A tryptophan, carried on a helix beside two isoleucines, is the most distinctive residue of this site on the target, a bacterial DUF4911 domain-containing protein. All structures here are models of the target with its binder, and all outcomes are predicted from them rather than measured.

Target sequence: MSYCLYFQAHVKKESVWIVTSILRSCEHLAFDRNIDLPKSIFEFFVPADSVADFISLMDYFAKKELVFNLQQLPNRLLIEDV

Starting minibinder, 74 residues: DEEEEELLEEIRLFLEIAIEFASRKGRRAESLSEAVRRGLRVKERSVKSESKSEVIEAFFAALREMGFEDVLNQ

In silico complex, binder last:
């Protein structure tokens, strides 16, 4: 059964267009959404098969100081799955 | 001017990351053109109509500087 893992991270406000443009240019890598505009916190839904590629890219963004505090969390959409 | 230099530096950072990621082997080999087109459209939409040509020219200038000027012709 295919499923998605769930992540959150802070994205430097001035660089959001950089991060999202690159992520969205990659097929089946992640769906991203801003969930706290003032703090620039994004959530990411990542297919299980793409997690290694996603982490590699997010680590590169972190090295360039564009992304901070990447965390894997329980998938909030599964909370209501009944 | 400082604003034009800031625009170019921002685009250089974007392109540096996009080029680095596209240079990795595997399923991402063709992602540079898609990343550049998407980044250009997002940035172009964020500015006033009279500034859109400056954004386009800055992307071409940065791509030419890095040796990828024909990416946008695809």
């Amino acid at each position: 059964m295919s499923y998605c893992l769930y992540f959150q991270a802070h994205v430097k406000k001035e660089s959001v267009w950089i991060v999202t443009s690159i992520l969205r240019s990659c097929e089946h890598l992640a769906f991203d959404r801003n969930i706290d505009l003032p703090k620039s916190i994004f959530e990411f839904f990542v297919p299980a098969d793409s997690v290694a590629d996603f982490i590699s890219l997010m680590d590169y963004f972190a090295k360039k100081e564009l992304v901070f505090n990447l965390q894997q969390l329980p998938n909030r959409l599964l909370i209501e799955d009944v | 001017d400082e604003e034009e230099e800031e625009l170019l530096e921002e685009i250089r950072l974007f392109l540096e990351i996009a080029i680095e990621f596209a240079s990795r082997k595997g399923r991402r080999a063709e992602s540079l053109s898609e990343a550049v087109r998407r980044g250009l459209r997002v940035k172009e939409r964020s500015v006033k109509s009279e500034s859109k040509s400056e954004v386009i020219e800055a992307f071409f200038a940065a791509l030419r500087e890095m040796g990828f000027e024909d990416v946008l012709n695809q």

The binder's first helix lays Leu13, Phe14, Ile17 and Phe21 across a largely nonpolar surface that includes target Ile18, Ile22, Leu57, Tyr60 and Phe61. Binder Glu10, Phe14, Val42, Lys43 and Phe59 gather around target Trp17. Each mutant is built on and compared with the baseline, the best design so far.

## Mutant 1

With E10Q, F21Y and R24K, all in the first helix, computed binding is about level, and the baseline stays. Binder Gln10 hydrogen-bonds to target Ser15 instead of Trp17. Binder Tyr21 keeps target Leu57 and trades Cys26 for Tyr60, while binder Lys24 loses the arginine's hydrogen bond to target Ser56. The new contacts may offset the lost ones.

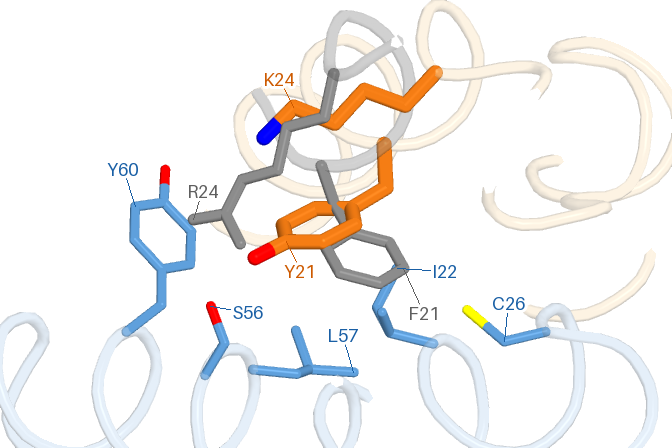
F21Y and R24K, with old side chains in gray, new ones in orange and target Ile22, Cys26, Ser56, Leu57 and Tyr60 in blue. Each close-up shows one of several predicted models, with close polar atoms joined by dashes; a bond that most other predictions lack is treated as absent in the text.

## Mutant 2

F14I, E20L and F21W give a large predicted loss. In the baseline, these first-helix positions rest on target Trp17, Ile18 and Ile22 (position 14), Tyr60 (position 20), and Cys26 and Leu57 (position 21). The mutant cannot be placed reliably on the target. Shrinking one phenylalanine and enlarging the other may spoil the fit, but no substitution can be singled out.

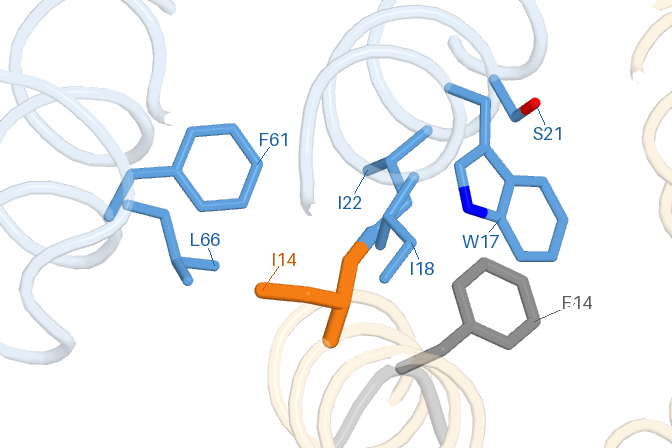
F14I among target Trp17, Ile18, Ser21, Ile22, Phe61 and Leu66.

## Mutant 3

The mutant carrying S31G, E34D and K43Y is expected to be a much weaker binder. In the second helix, position 34 leaves target Ser25 and position 43 leaves target Trp17, while binder Gly31 in the loop only grazes Ser25. The binder shifts, and its Arg38 comes off target Ser21 and Arg24. New contacts, including a salt bridge from binder Lys25 to target Asp53, apparently fail to compensate.

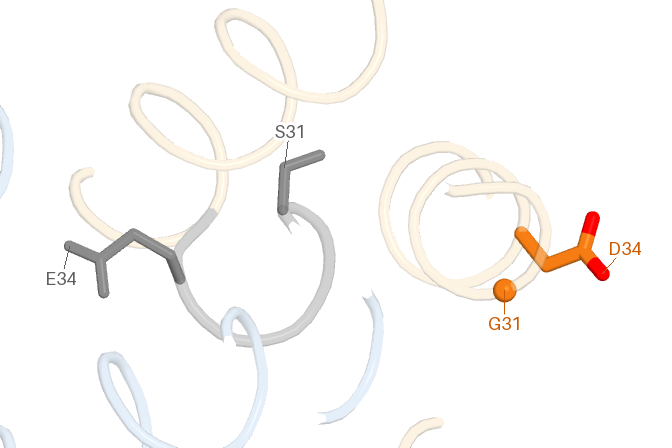
E34D and S31G, with the old binder laid onto the new pose.

## Mutant 4

With E10R, F14W and F21I, computed binding goes far down. The original first-helix residues engage target Trp17, Ile18, Ile22, Cys26 and Leu57, whereas the mutant has no dependable binding position. Two larger side chains might crowd target Trp17, although the charge reversal or the missing ring at binder position 21 could also contribute.

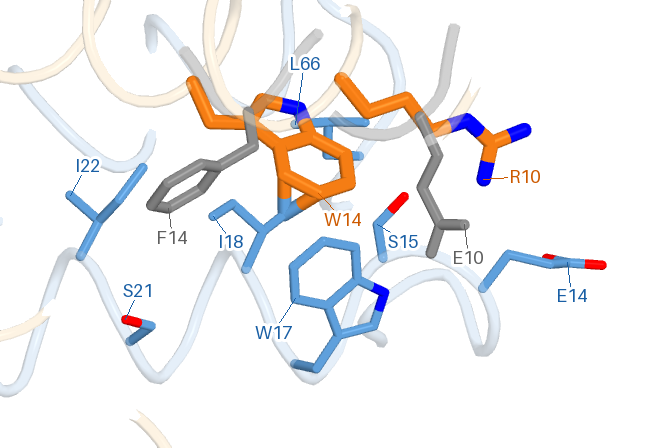
F14W and E10R near target Glu14, Trp17, Ile18 and Ile22.

## Mutant 5

E30K is expected to hurt. Neither glutamate nor lysine holds a steady target contact at this loop position. Elsewhere, binder Leu13 moves from target Ile18 to Lys64, and binder Glu16 gains a hydrogen bond to target Tyr60. These contacts do not clearly explain the loss.

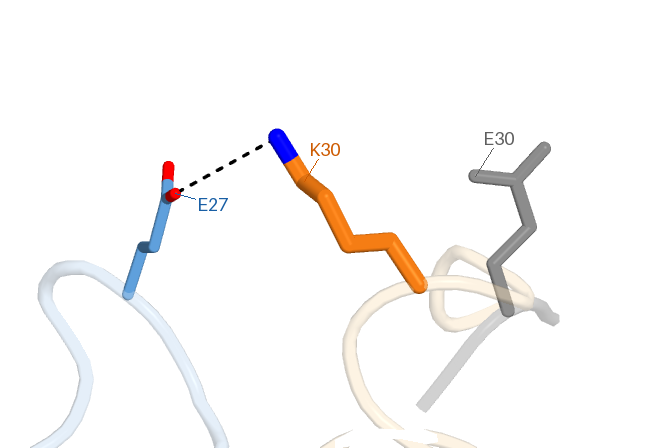
E30K with target Glu27.

## Mutant 6

R28K leaves computed binding essentially unchanged and is not kept. The binder's loop arginine only brushes target Cys26 and Asp53, and the lysine makes no lasting contact, so there is probably little to lose. Binder Lys25 gains a salt bridge to target Asp53 and binder Leu13 reaches target Lys64, without net benefit.

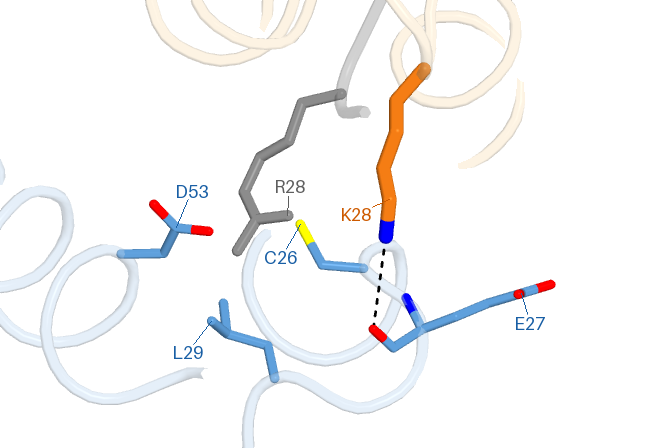
R28K near target Cys26, Glu27, Leu29 and Asp53.

## Mutant 7

Together, E10D, R28Q and E34I match the baseline in silico and are not carried forward. The shorter binder Asp10 loses the hydrogen bond and packing with target Trp17, and binder Gln28 stays clear of the target. Binder Ile34 rests on target Ser25 as the glutamate does. A salt bridge from binder Lys25 to target Asp53 may balance the loss at Trp17.

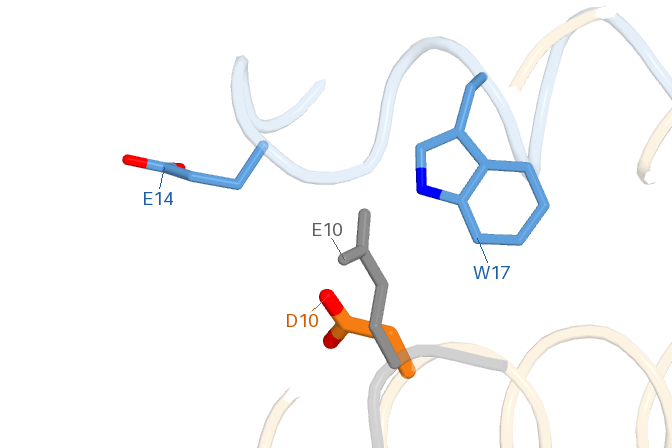
E10D beside target Glu14 and Trp17.

## Mutant 8

E10R, A18S and F59S are expected to hurt badly. In the baseline, binder Glu10 and third-helix Phe59 both meet target Trp17, and binder Ala18 just reaches target Ile22. The mutant yields no trustworthy complex. Replacing a large ring with serine could loosen both the tryptophan's surroundings and the helical bundle, but the three effects cannot be separated.

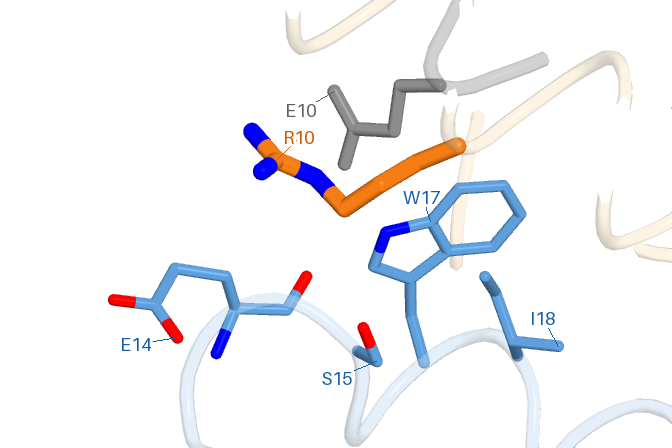
E10R with target Glu14, Ser15, Trp17 and Ile18.

## Mutant 9

A18K produces a large predicted loss. The first-helix alanine lightly touches target Ile22, while the lysine hydrogen-bonds to target Ser25, and binder Arg27 adds a hydrogen bond to target Ser50. Those gains do not account for the outcome. One possibility is that a long, charged side chain is costly to accommodate beside the nonpolar patch.

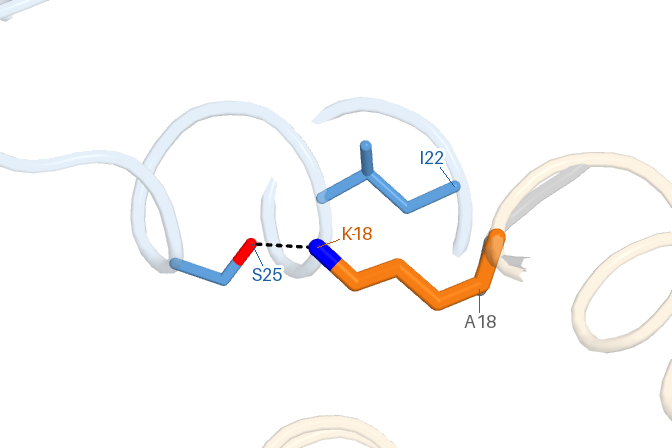
A18K next to target Ile22 and Ser25.

## Mutant 10

With E16D, F21L and A22S in the first helix, the mutant underperforms in silico. Binder Asp16 loses the glutamate's salt bridge to target Lys64, and binder Leu21 keeps target Leu57 but gives up Cys26. Binder position 22 has no steady contact in either form. Shorter reach at positions 16 and 21 is a plausible cause, though neither is tested alone.

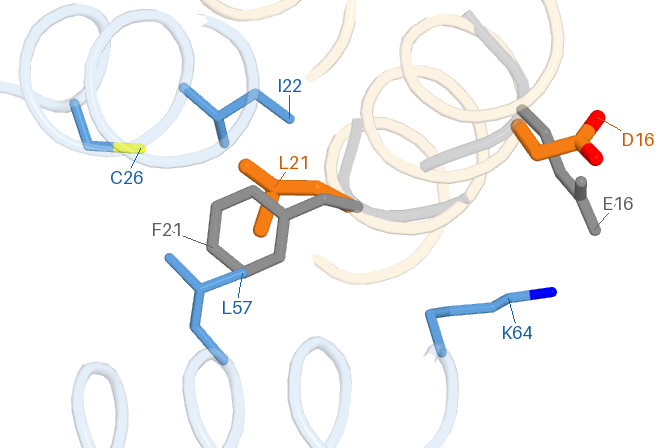
F21L and E16D with target Ile22, Cys26, Leu57 and Lys64.

## Mutant 11

K43D sends computed binding sharply down. The second-helix lysine lies against target Trp17, and with aspartate the binder finds no well-defined placement. A long, positive side chain suits the electron-rich face of an indole ring, and a short, negative one probably offers neither the reach nor the attraction.

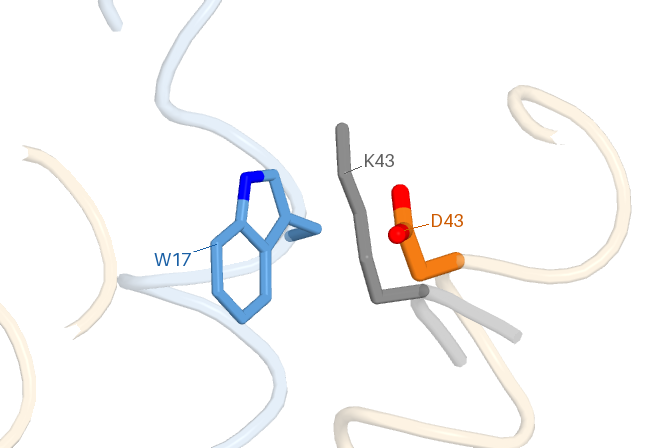
K43D and target Trp17, with the mutant laid onto the earlier design's pose.

## Mutant 12

R28H, A29L and K43R give a predicted gain, and this mutant becomes the baseline. Two loop positions with little or no contact now join the interface. Binder His28 sits against target Cys26, Leu29 and Asp53 and hydrogen-bonds to Asp53 and the Glu27 backbone, while binder Leu29 covers target Ser25 and Cys26. Backbone hydrogen bonds pair binder His28 with target Glu27 and binder Glu30 with target Ser25.

Binder Arg43 retains the contact with target Trp17, and binder Phe21 moves from target Cys26 to Tyr60. The engaged loop is a likely source of the gain, but no substitution is isolated.

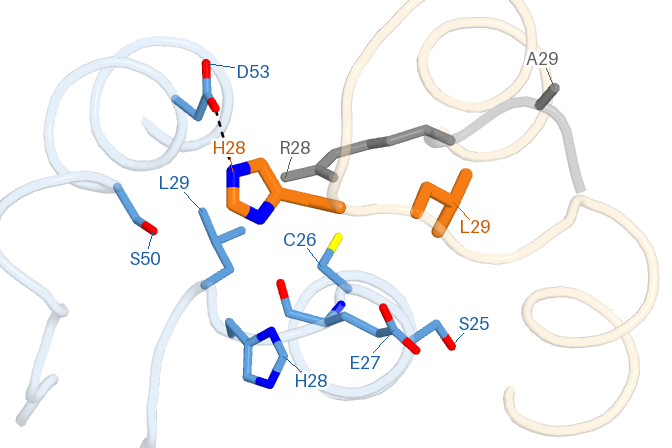
R28H and A29L near target Ser25, Cys26, Glu27, Leu29 and Asp53, with the old binder laid onto the new pose.

## Mutant 13

The mutant with E10D, L13S and I17F underperforms by a wide margin in silico. Binder Asp10 touches target Trp17 without the hydrogen bond, and binder Ser13 gives up the leucine's packing against target Ile18, Lys64 and Leu66. The larger binder Phe17 spreads onto those residues, but the Glu16 salt bridge to target Lys64 and the loop's backbone pairing disappear. Repacking the first helix may therefore unsettle contacts further away.

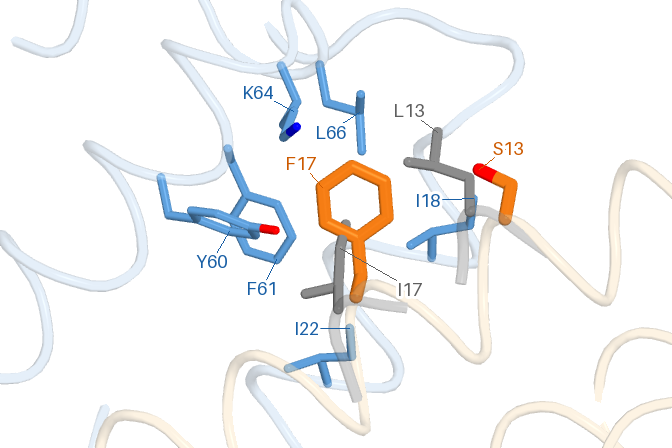
I17F and L13S among target Ile18, Ile22, Tyr60, Phe61, Lys64 and Leu66.

## Mutant 14

With E10Q alone, the design is expected to be a weaker binder. Binder Glu10 hydrogen-bonds to target Trp17, whereas the glutamine only skims that residue and its neighbors. A carboxylate is probably the better acceptor for the indole NH. Mutant 1 contains this substitution without a net loss, so its cost may depend on context or be masked there.

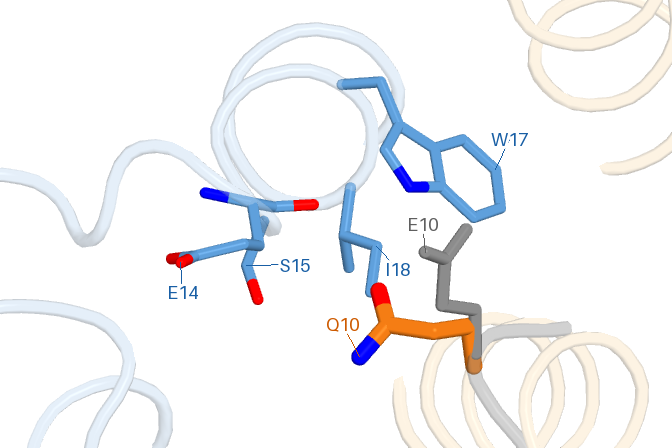
E10Q beside target Glu14, Ser15, Trp17 and Ile18.

## Mutant 15

R43A is expected to hurt greatly. Alanine loses the arginine's contact with target Trp17, and the binder shifts. Its Arg24 no longer hydrogen-bonds to target Ser56, and its His28 loses target Cys26 and the backbone pairing with Glu27. Taken with K43D, this suggests that a long, positive side chain here helps to position the whole binder.

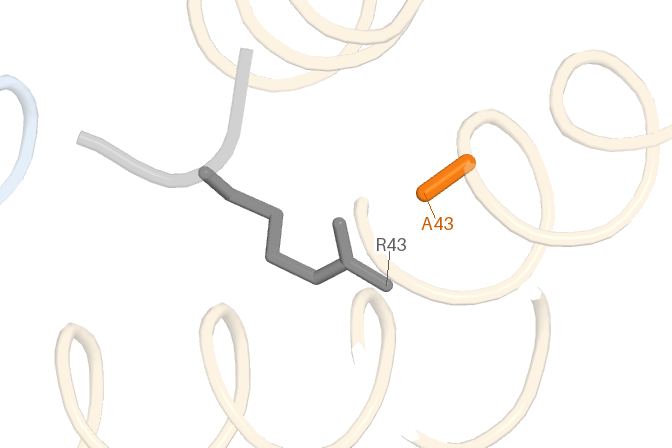
R43A, with the old binder laid onto the new pose.

## Mutant 16

With I17R, computed binding goes steeply down. Binder Ile17, in the first helix, nestles among target Ile22, Tyr60 and Phe61, and the arginine mutant has no reliable docked arrangement. Burying a bulky charged group among these nonpolar and aromatic side chains is the likely penalty.

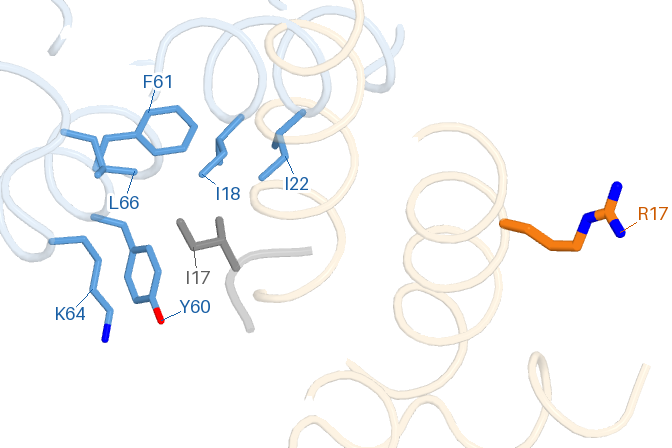
I17R near target Ile22, Tyr60, Phe61 and Lys64, with the mutant laid onto the earlier design's pose.

## Mutant 17

G26F is expected to help, and it joins the baseline. The binder's loop glycine has no steady contact, while the phenylalanine lies against target Cys26, Leu29, Asp53 and Leu57. Covering this mostly nonpolar patch appears to outweigh the loss of the hydrogen bond from binder Arg24 to target Ser56.

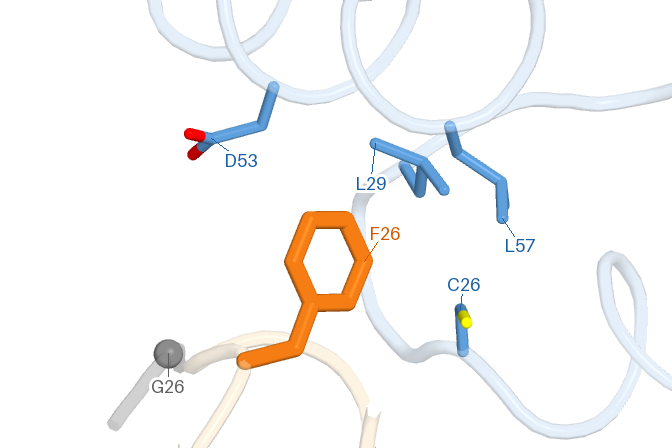
G26F with target Cys26, Leu29, Asp53 and Leu57.

## Mutant 18

A35V brings no clear predicted gain or loss and is not kept. In the second helix, valine turns the alanine's glancing contact with target Ser25 into fuller packing. Binder Arg38 also reaches that serine, while binder Glu30 comes off target Glu27. Extra nonpolar bulk against a small polar residue seems to add little.

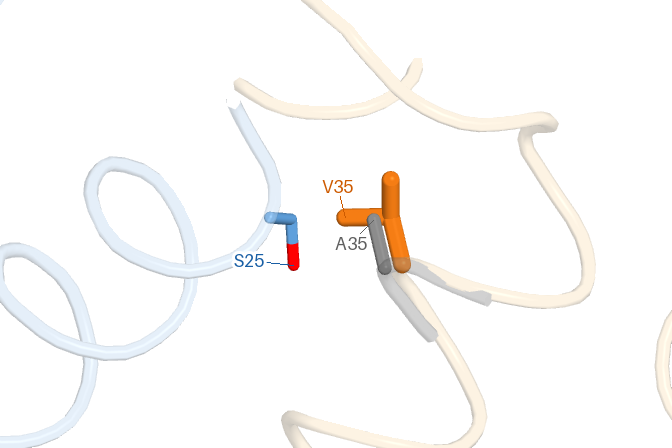
A35V beside target Ser25.

## Final design

The best design overall is mutant 17, which carries G26F, R28H, A29L and K43R. It is expected to be a far stronger binder than the starting design, and its interface is modeled with confidence.

Final sequence: DEEEEELLEEIRLFLEIAIEFASRKFRHLESLSEAVRRGLRVRERSVKSESKSEVIEAFFAALREMGFEDVLNQ

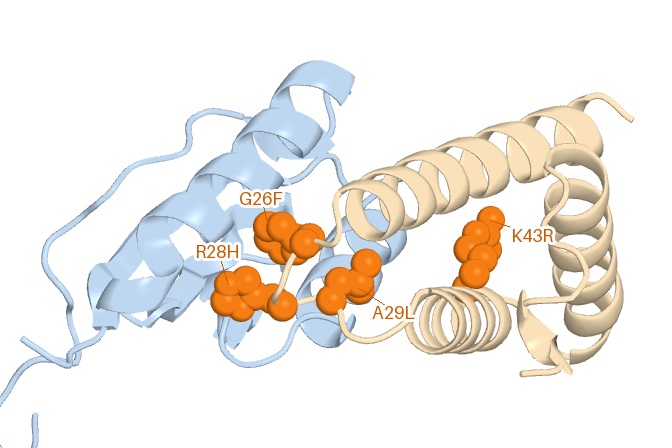
The whole final complex, with the target in pale blue, the binder in pale orange and the side chains that differ from the start as orange spheres.

## What the predictions favor

The predictions favor a binder that surrounds target Trp17. Binder Phe14, Val42 and Phe59 supply nonpolar packing, Glu10 supplies a hydrogen bond, and position 43 does best with a long, positive lysine or arginine. Along the first helix, hydrophobic Leu13, Ile17 and Phe21 cover the surface running from target Ile18 to Leu57 and Tyr60, with binder Glu16 pairing with target Lys64.

Both predicted gains involve the binder's loop. The favored version has an aromatic ring at position 26, a histidine that packs and hydrogen-bonds at 28 and a leucine at 29, all around target Cys26, while binder Arg27 forms a salt bridge to target Asp53.

Single substitutions argue against a short or acidic side chain at binder position 43, a long positive one at 17 or 18 and, less strongly, glutamine at 10 or lysine at 30. Combined substitutions also suggest caution in resizing binder Leu13, Phe14, Glu16, Ile17, Phe21 or Phe59, although their individual costs remain unresolved.